# Fitting a nanobody to archaeal Gar1

A phenylalanine on a loop of Gar1 marked the edge of the site studied here, beside a set of strands bearing both hydrophobic and charged side chains. Gar1 is a protein of the H/ACA RNA-protein complex, and the archaeal sequence used may represent one domain of it. The binder was a nanobody. All structures were computed, and every effect on binding was inferred from a model's assessment of the interface rather than measured.

Target sequence: MNSHKRIRLLGAIQEIAFDGKYVVRATFAPNIGMSVLDNRKRVIGRVKRVFGPVNTPFVSIEPVDNYRLPDVVGKQVYVEGVDEHAKTKRRNG

Starting nanobody: QVQLVESGGGLVQAGGSLRLSCVVSGSVDIVLAAGWYRQAPGKQRELVAAISLLGKTKYVDSVKGRFTISKDNAKKTVYLQMNSLKPEDTADYFCNLILVDNPDNGVWGQGTQVTVSS

Modelled complex:
């Protein structure tokens, strides 16, 4: 397992939305579709939407079907993805 | 496609209590904010209470300490608990949601009448 994967703290879950998505107050804007992990590195969902302020965006997470914890609000979650540094500096036509 | 139905209004004596409910139906995504507004005859609609996505609440001064806004996302319901009611609280009460898909326009219910007799 030598794939380049970067795990970064996204933020804490603020609430469970009306449709069951998790809403996180984040410190950066992740890419749509990134895997979201709990503190045990289990995949708990994927990034669905990013909205709100640029510096502290809200992120909605589509949970995996069988991930249900009774007290998920307040827990820290992480994103897993590729390094985006070089791609975001150049626009591809 | 999103509909709001208020209930729980009615006639109550001063000093009494009512609990308003706003049930949300349809395909609702992220609710950025929810609020209760009221409109007495001949007056403009005014904010009574609001609750944000972060859970922060706001109240107009005249209801502070007497009214409590809350929500139950699992039941898709927003509540207004109204205690120590006064005749001045007599109005139509309307639920409003601000949705992430259309944050410029809110969704409104049809309202529920609250009448407080002395």
């Amino acid at each position: 397992m030598n794939s380049h994967k970067r795990i970064r703290l996204l933020g804490a879950i603020q609430e469970i939305a009306f449709d069951g998505k998790y809403v996180v107050r984040a410190t950066f804007a992740p890419n749509i579709g990134m895997s979201v992990l709990d503190n045990r590195k289990r995949v708990i969902g994927r990034v669905k939407r990013v909205f709100g302020p640029v510096n502290t965006p809200f992120v909605s997470i589509e949970p995996v079907d069988n991930y249900r914890l009774p007290d998920v609000v307040g827990k820290q979650v992480y994103v897993e993805g590729v390094d985006e540094h070089a791609k975001t500096k150049r626009r591809n036509g | 496609q999103v509909q709001l139905v208020e209930s729980g209004g009615g006639l109550v004596q001063a000093g009494g209590s009512l609990r308003l409910s706003c049930v949300v139906s349809g395909s609702v995504d992220i609710v950025l904010a929810a609020g209760w507004y009221r409109q007495a005859p001949g007056k403009q609609r005014e904010l009574v209470a609001a609750i944000s996505l972060l859970g922060k609440t706001k109240y107009v001064d005249s209801v502070k300490g007497r009214f409590t806004i809350s929500k139950d996302n699992a039941k898709k319901t927003v509540y207004l608990q109204m205690n120590s009611l006064k005749p001045e609280d007599t109005a139509d009460y309307f639920c409003n949601l601000i949705l992430v898909d259309n944050p410029d326009n809110g969704v409104w219910g049809q309202g529920t009448q609250v009448t407080v007799s002395s």

Residues were numbered sequentially along each chain, without an antibody numbering scheme. Each trial altered the running best, initially the starting nanobody, and was compared with it.

## 1. Valine 100 to aspartate

The binder's Val100, in CDR3, rested against the target's Arg49 and Phe51. The aspartate variant was predicted to bind less avidly than the running best and was dropped. It could not be placed reliably on the target. Although aspartate could pair with arginine, it probably made a poor replacement for a hydrophobic group beside the Phe51 ring.

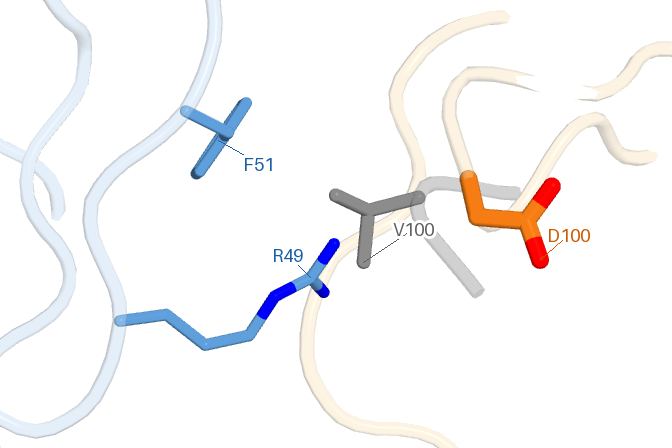
Valine 100 to aspartate near the target's Arg49 and Phe51, with the old side chain gray, the new one orange and target residues blue. Each close-up shows one of several predicted models, with close polar atoms joined by dashes; some don't hold up in repeat predictions, and the text doesn't count them.

## 2. Valine 28 to methionine and leucine 53 to tyrosine

Val28, in CDR1, touched the target's loop phenylalanine, Phe18, while Leu53, in CDR2, lay against its Glu15, Val23, Phe51 and Phe58. Together the swaps pushed predicted binding downward, and neither was kept. The binding geometry became uncertain. Either larger side chain might have crowded the interface, but their effects could not be separated.

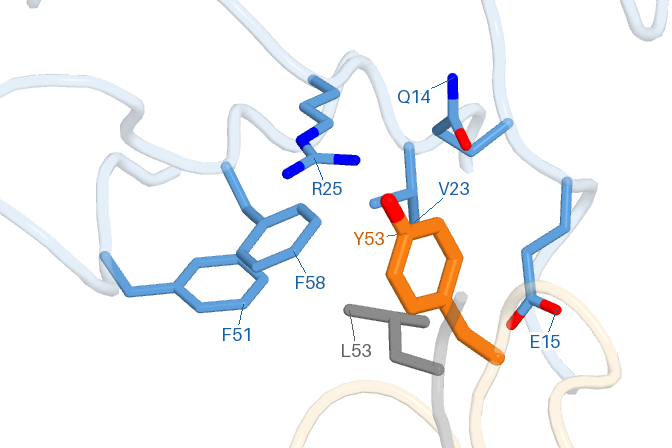
Leucine 53 to tyrosine, overlaid on the earlier pose, with the target's Gln14, Glu15, Val23, Arg25, Phe51 and Phe58.

## 3. Leucine 53 to arginine

This swap changed Leu53 alone, amid the same four target residues. The variant was expected to bind far less tightly than the running best and was discarded. No dependable arrangement emerged. Any attraction to Glu15 was presumably outweighed by the cost of placing a long, charged side chain in a mostly hydrophobic patch.

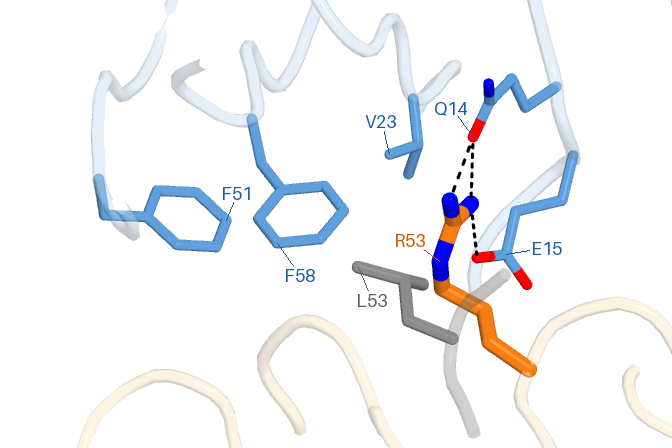
Leucine 53 to arginine beside the target's Gln14, Glu15, Val23, Phe51 and Phe58.

## 4. Valine 31 to threonine

Val31, in CDR1, leaned on the target's Phe18. Predicted affinity after the swap stood far below that of the running best, so valine stayed. The model could not dock the variant convincingly. Threonine has nearly the shape of valine, with a hydroxyl replacing one methyl, which suggested that this spot tolerated polarity poorly.

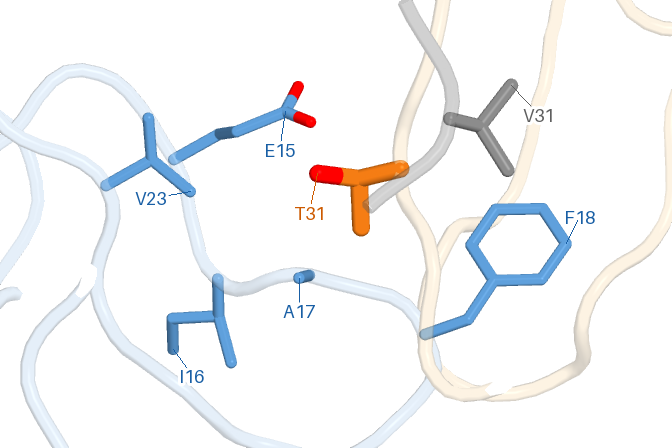
Valine 31 to threonine, overlaid on the earlier pose, with the target's Glu15, Ile16, Ala17, Phe18 and Val23.

## 5. Leucine 53 to asparagine

Here an amide of similar size replaced the leucine facing the target's Glu15, Val23, Phe51 and Phe58. According to the prediction, the variant bound far worse than the running best, and it was rejected. Its placement was unresolved. Even an uncharged polar group seemed ill suited to this patch.

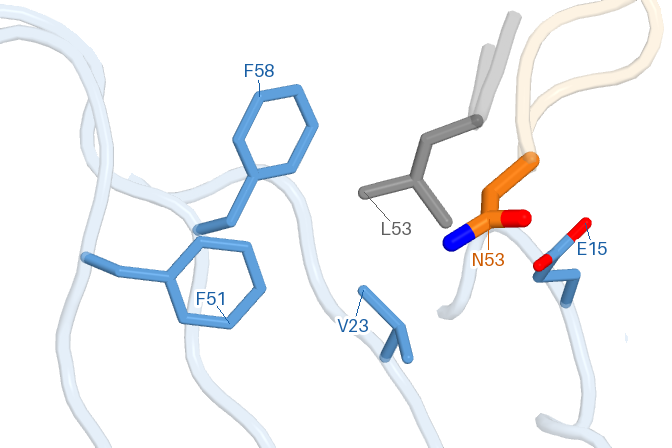
Leucine 53 to asparagine, superimposed on the earlier pose, with the target's Glu15, Val23, Phe51 and Phe58.

## 6. Leucine 53 to glycine

Glycine removed the side chain that had rested on those target residues. The variant was predicted to bind less avidly than the running best, and leucine remained. Again no trustworthy complex formed. The computed loss was smaller than with arginine or asparagine, perhaps because vacating the patch cost less than burying a polar group there.

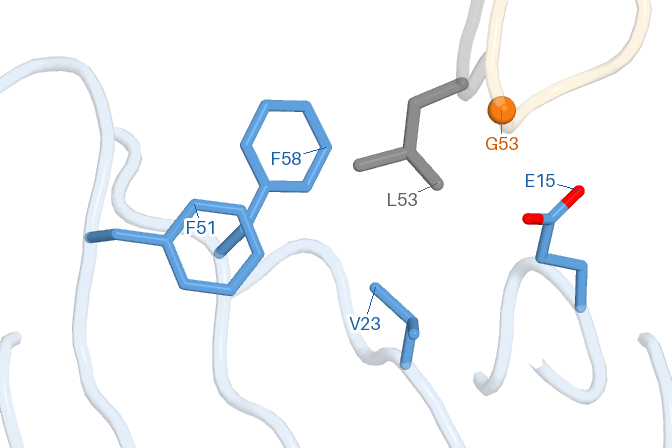
Leucine 53 to glycine, overlaid on the earlier pose, with the target's Glu15, Val23, Phe51 and Phe58.

## 7. Valine 100 to tyrosine

An aromatic ring replaced the valine beside the target's Arg49 and Phe51. The swap pushed computed binding downward and was set aside. The variant's position on Gar1 was uncertain. Tyrosine can stack with both partners in principle, but it may have been too bulky here.

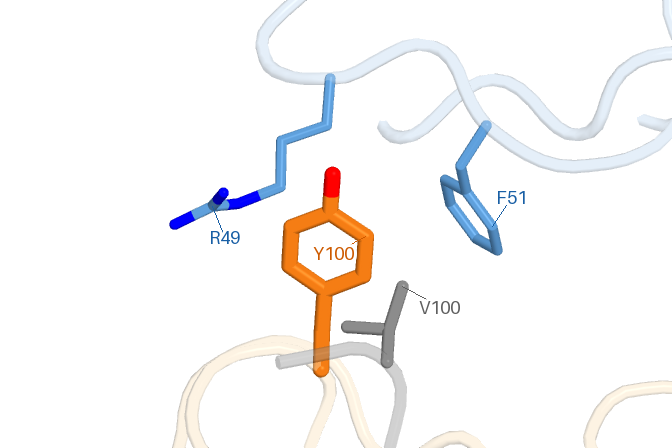
Valine 100 to tyrosine near the target's Arg49 and Phe51.

## 8. Valine 28 to leucine and aspartate 29 to glycine

Val28 touched the target's Phe18. Its CDR1 neighbour Asp29 formed salt bridges with the target's Lys21 and Arg49, while lying near the like charge of Asp19. The double variant was expected to bind less tightly than the running best and was not retained. It yielded no reliable contacts. Extra bulk at 28 or a looser backbone at 29 could have been responsible.

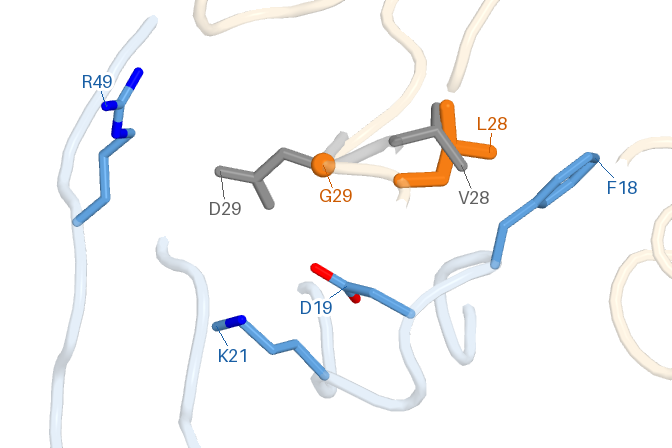
Valine 28 to leucine and aspartate 29 to glycine, with the target's Phe18, Asp19, Lys21 and Arg49.

## 9. Aspartate 29 to serine and valine 100 to leucine

Asp29 sat among the target's Asp19, Lys21 and Arg49, and Val100 met Arg49 and Phe51. Modelled affinity after both swaps stood above that of the running best, and this variant took its place. Ser29 nestled against Asp19, hydrogen-bonded to it, and made a backbone-to-backbone hydrogen bond with Phe18. Leu100 kept valine's partners. Relief of charge repulsion and fuller hydrophobic contact were both plausible, but this trial could not apportion the gain.

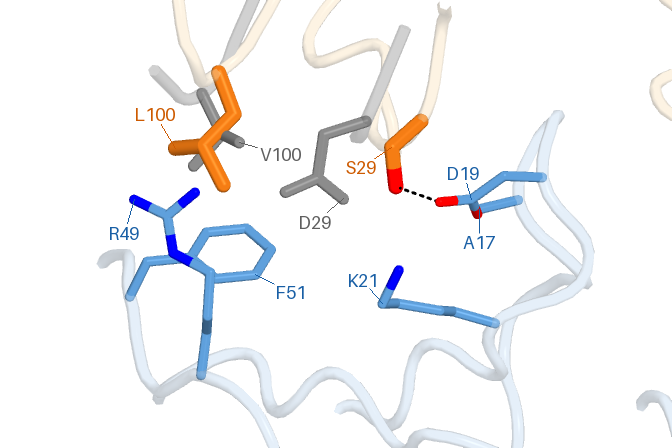
Aspartate 29 to serine and valine 100 to leucine, with the target's Ala17, Asp19, Lys21, Arg49 and Phe51.

## 10. Asparagine 105 to aspartate

Asn105, in CDR3, had no lasting contact with Gar1. According to the prediction, the variant bound much like the running best, which stayed unchanged. Asp105 also remained clear of the target, so its charge probably had little to act on.

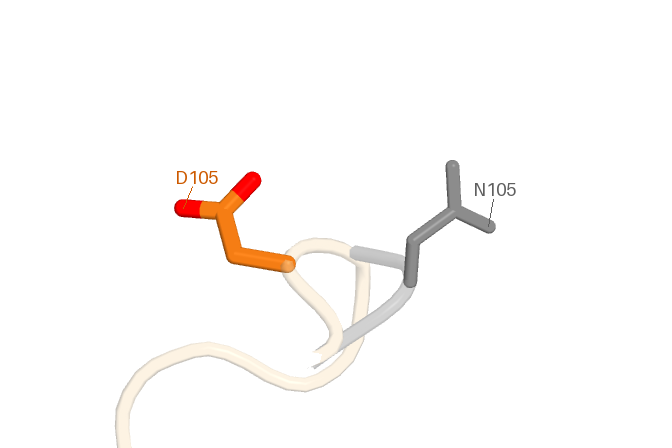
Asparagine 105 to aspartate, with no target residue near enough to draw.

## 11. Leucine 54 to alanine

Leu54, in CDR2, lay against the target's Arg25 and Phe58. The alanine variant was predicted to bind more avidly and became the running best. Those contacts gave way to a hydrogen bond from the backbone of Ala54 to the target's Gln14. The smaller side chain may have let the loop settle closer to the strand.

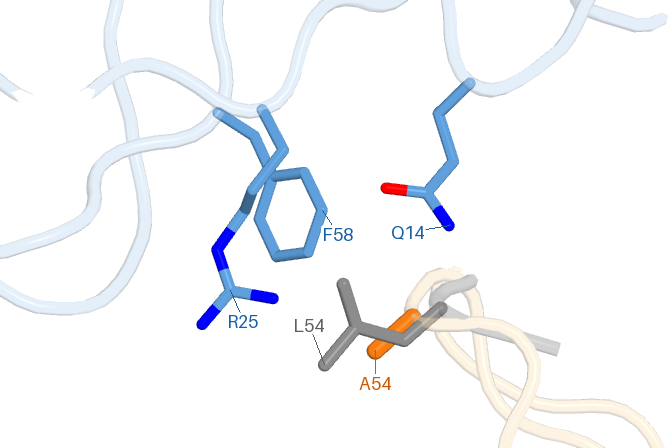
Leucine 54 to alanine beside the target's Gln14, Arg25 and Phe58.

## 12. Threonine 57 to isoleucine

Thr57, in CDR2, did not consistently touch the target. The swap left predicted binding about where it was and was not adopted. Ile57 found no partner either, so the added hydrophobic surface apparently went unused.

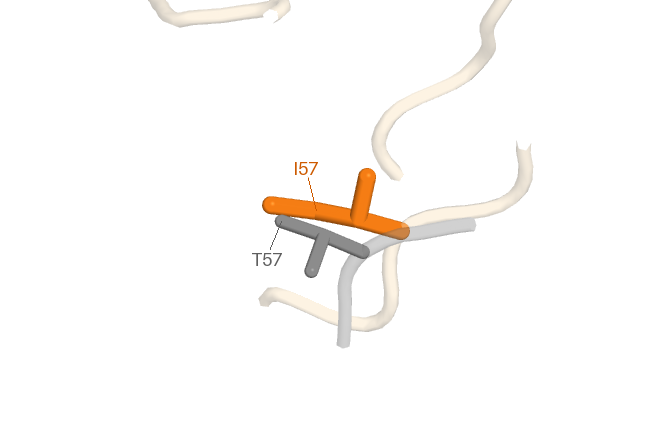
Threonine 57 to isoleucine, with no target residue in drawing range.

## 13. Glycine 55 to aspartate

Gly55, in CDR2, only grazed the target's Gln14. The variant was expected to bind about as well as the running best, and glycine was kept. Asp55 came near the like charge of the target's Glu15, but any repulsion seemed too weak to matter.

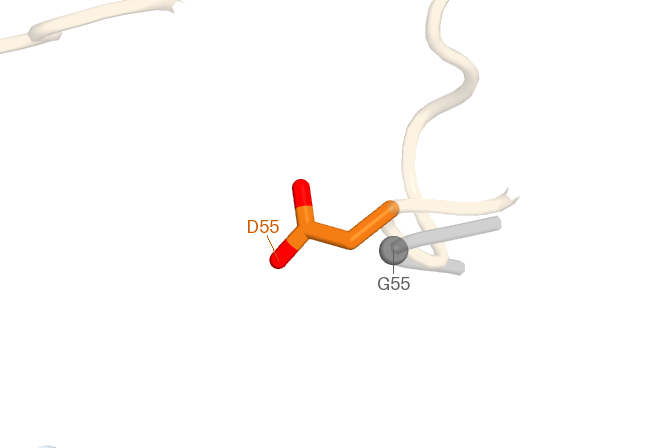
Glycine 55 to aspartate, with no target residue close enough to show.

## 14. Serine 29 to aspartate

This swap restored the original residue where Ser29 had hydrogen-bonded to the target's Phe18 and Asp19. Predicted affinity stood below that of the running best, so serine stayed. Asp29 regained the Arg49 salt bridge, and the binder's Ile30 gained contact with the target's Ser60. However, both hydrogen bonds vanished and the like charge of Asp19 was again close by. This isolated a benefit of serine, probably its better fit to the target loop.

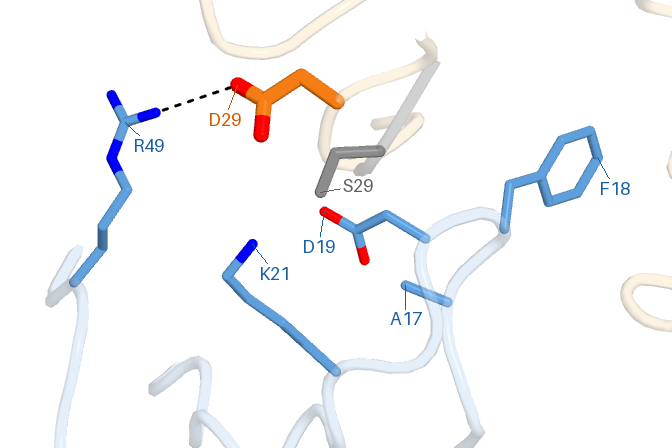
Serine 29 to aspartate, with the target's Ala17, Phe18, Asp19, Lys21 and Arg49.

## 15. Glycine 55 to alanine

A methyl group was added to Gly55, at the fringe of the target's Gln14. According to the prediction, the variant bound much as the running best did, and it was not carried forward. Ala55 made no persistent contact, consistent with a peripheral, tolerant position.

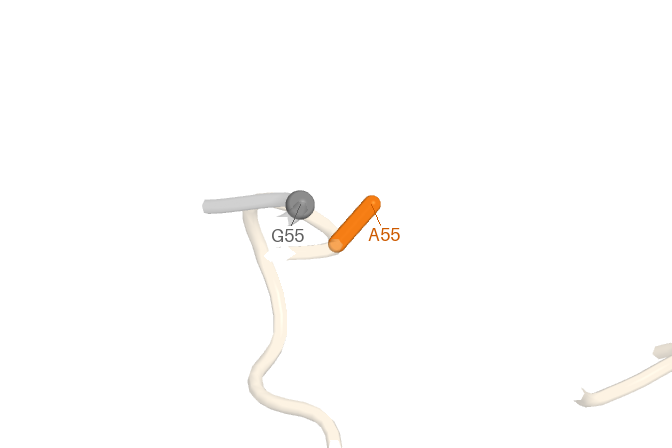
Glycine 55 to alanine, with no target residue near enough to draw.

## 16. Leucine 100 to phenylalanine

Leu100 rested against the target's Arg49 and Phe51. The phenylalanine variant was predicted to bind less avidly than the running best and was dropped. Phe100 touched the same residues, so the contacts alone did not explain the loss. As with tyrosine, a rigid ring may have fitted less well than an aliphatic chain.

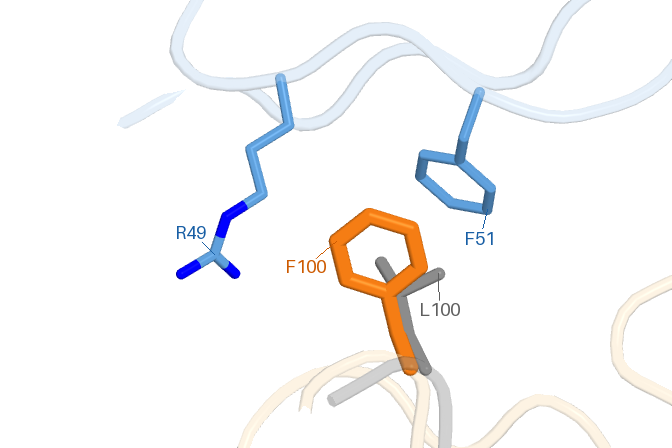
Leucine 100 to phenylalanine near the target's Arg49 and Phe51.

## 17. Lysine 56 to glycine

Lys56, in CDR2, made no sustained contact with Gar1. The swap pushed predicted binding upward, and the variant became the running best. Gly56 did not engage the target either, but the binder's Ala54 now touched the target's Phe58. The effect was presumably indirect, with glycine allowing a more favorable loop conformation.

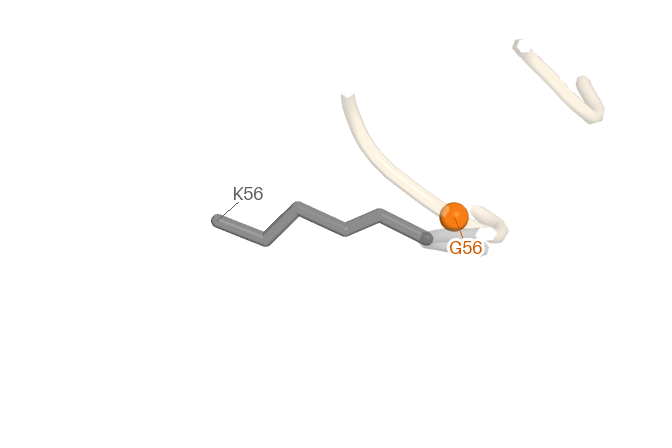
Lysine 56 to glycine, with no target residue in drawing range.

## What Gar1 wanted from a binder

The best design overall carried Ser29, Ala54, Gly56 and Leu100. It was predicted to bind far better than the starting nanobody, although confidence in its modelled interface was only moderate.

Final nanobody: QVQLVESGGGLVQAGGSLRLSCVVSGSVSIVLAAGWYRQAPGKQRELVAAISLAGGTKYVDSVKGRFTISKDNAKKTVYLQMNSLKPEDTADYFCNLILLDNPDNGVWGQGTQVTVSS

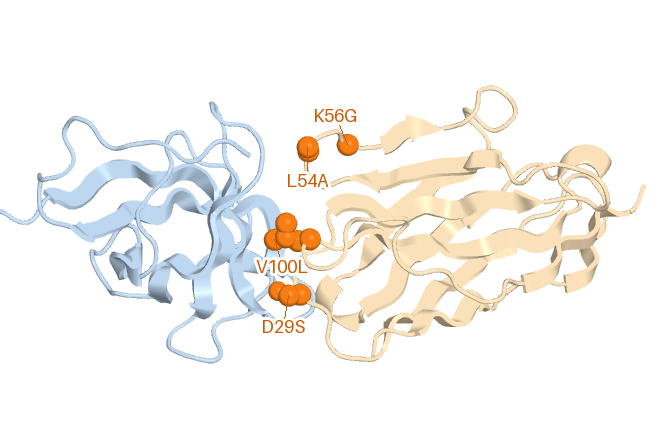
The final complex, with Gar1 pale blue, the nanobody pale orange and side chains that differ from the start as orange spheres.

Two hydrophobic regions carried the modelled interface. The target's Phe18 was surrounded by the binder's Val24, Val28, Val31, Asn73 and Lys76. On the strands, the binder's Leu53 covered Val23, Phe51 and Phe58, while Ile30, Leu32 and Leu100 also met Phe51. Polar links, never varied in these trials, joined the binder's framework Lys71 and Asn73 to Glu15, and its Asp101 to Arg49.

The predictions favored aliphatic side chains at the binder's hydrophobic contacts: valine at 31, leucine at 53 and leucine at 100, though the last was never compared with valine in isolation. They also favored serine at 29, alanine at 54 and glycine at 56, while the swaps at 55, 57 and 105 made little difference. They argued against polar residues at 31 and 53, glycine at 53, aspartate or aromatic rings at 100, and a negative charge at 29 beside the target's Asp19, even where it offered a salt bridge.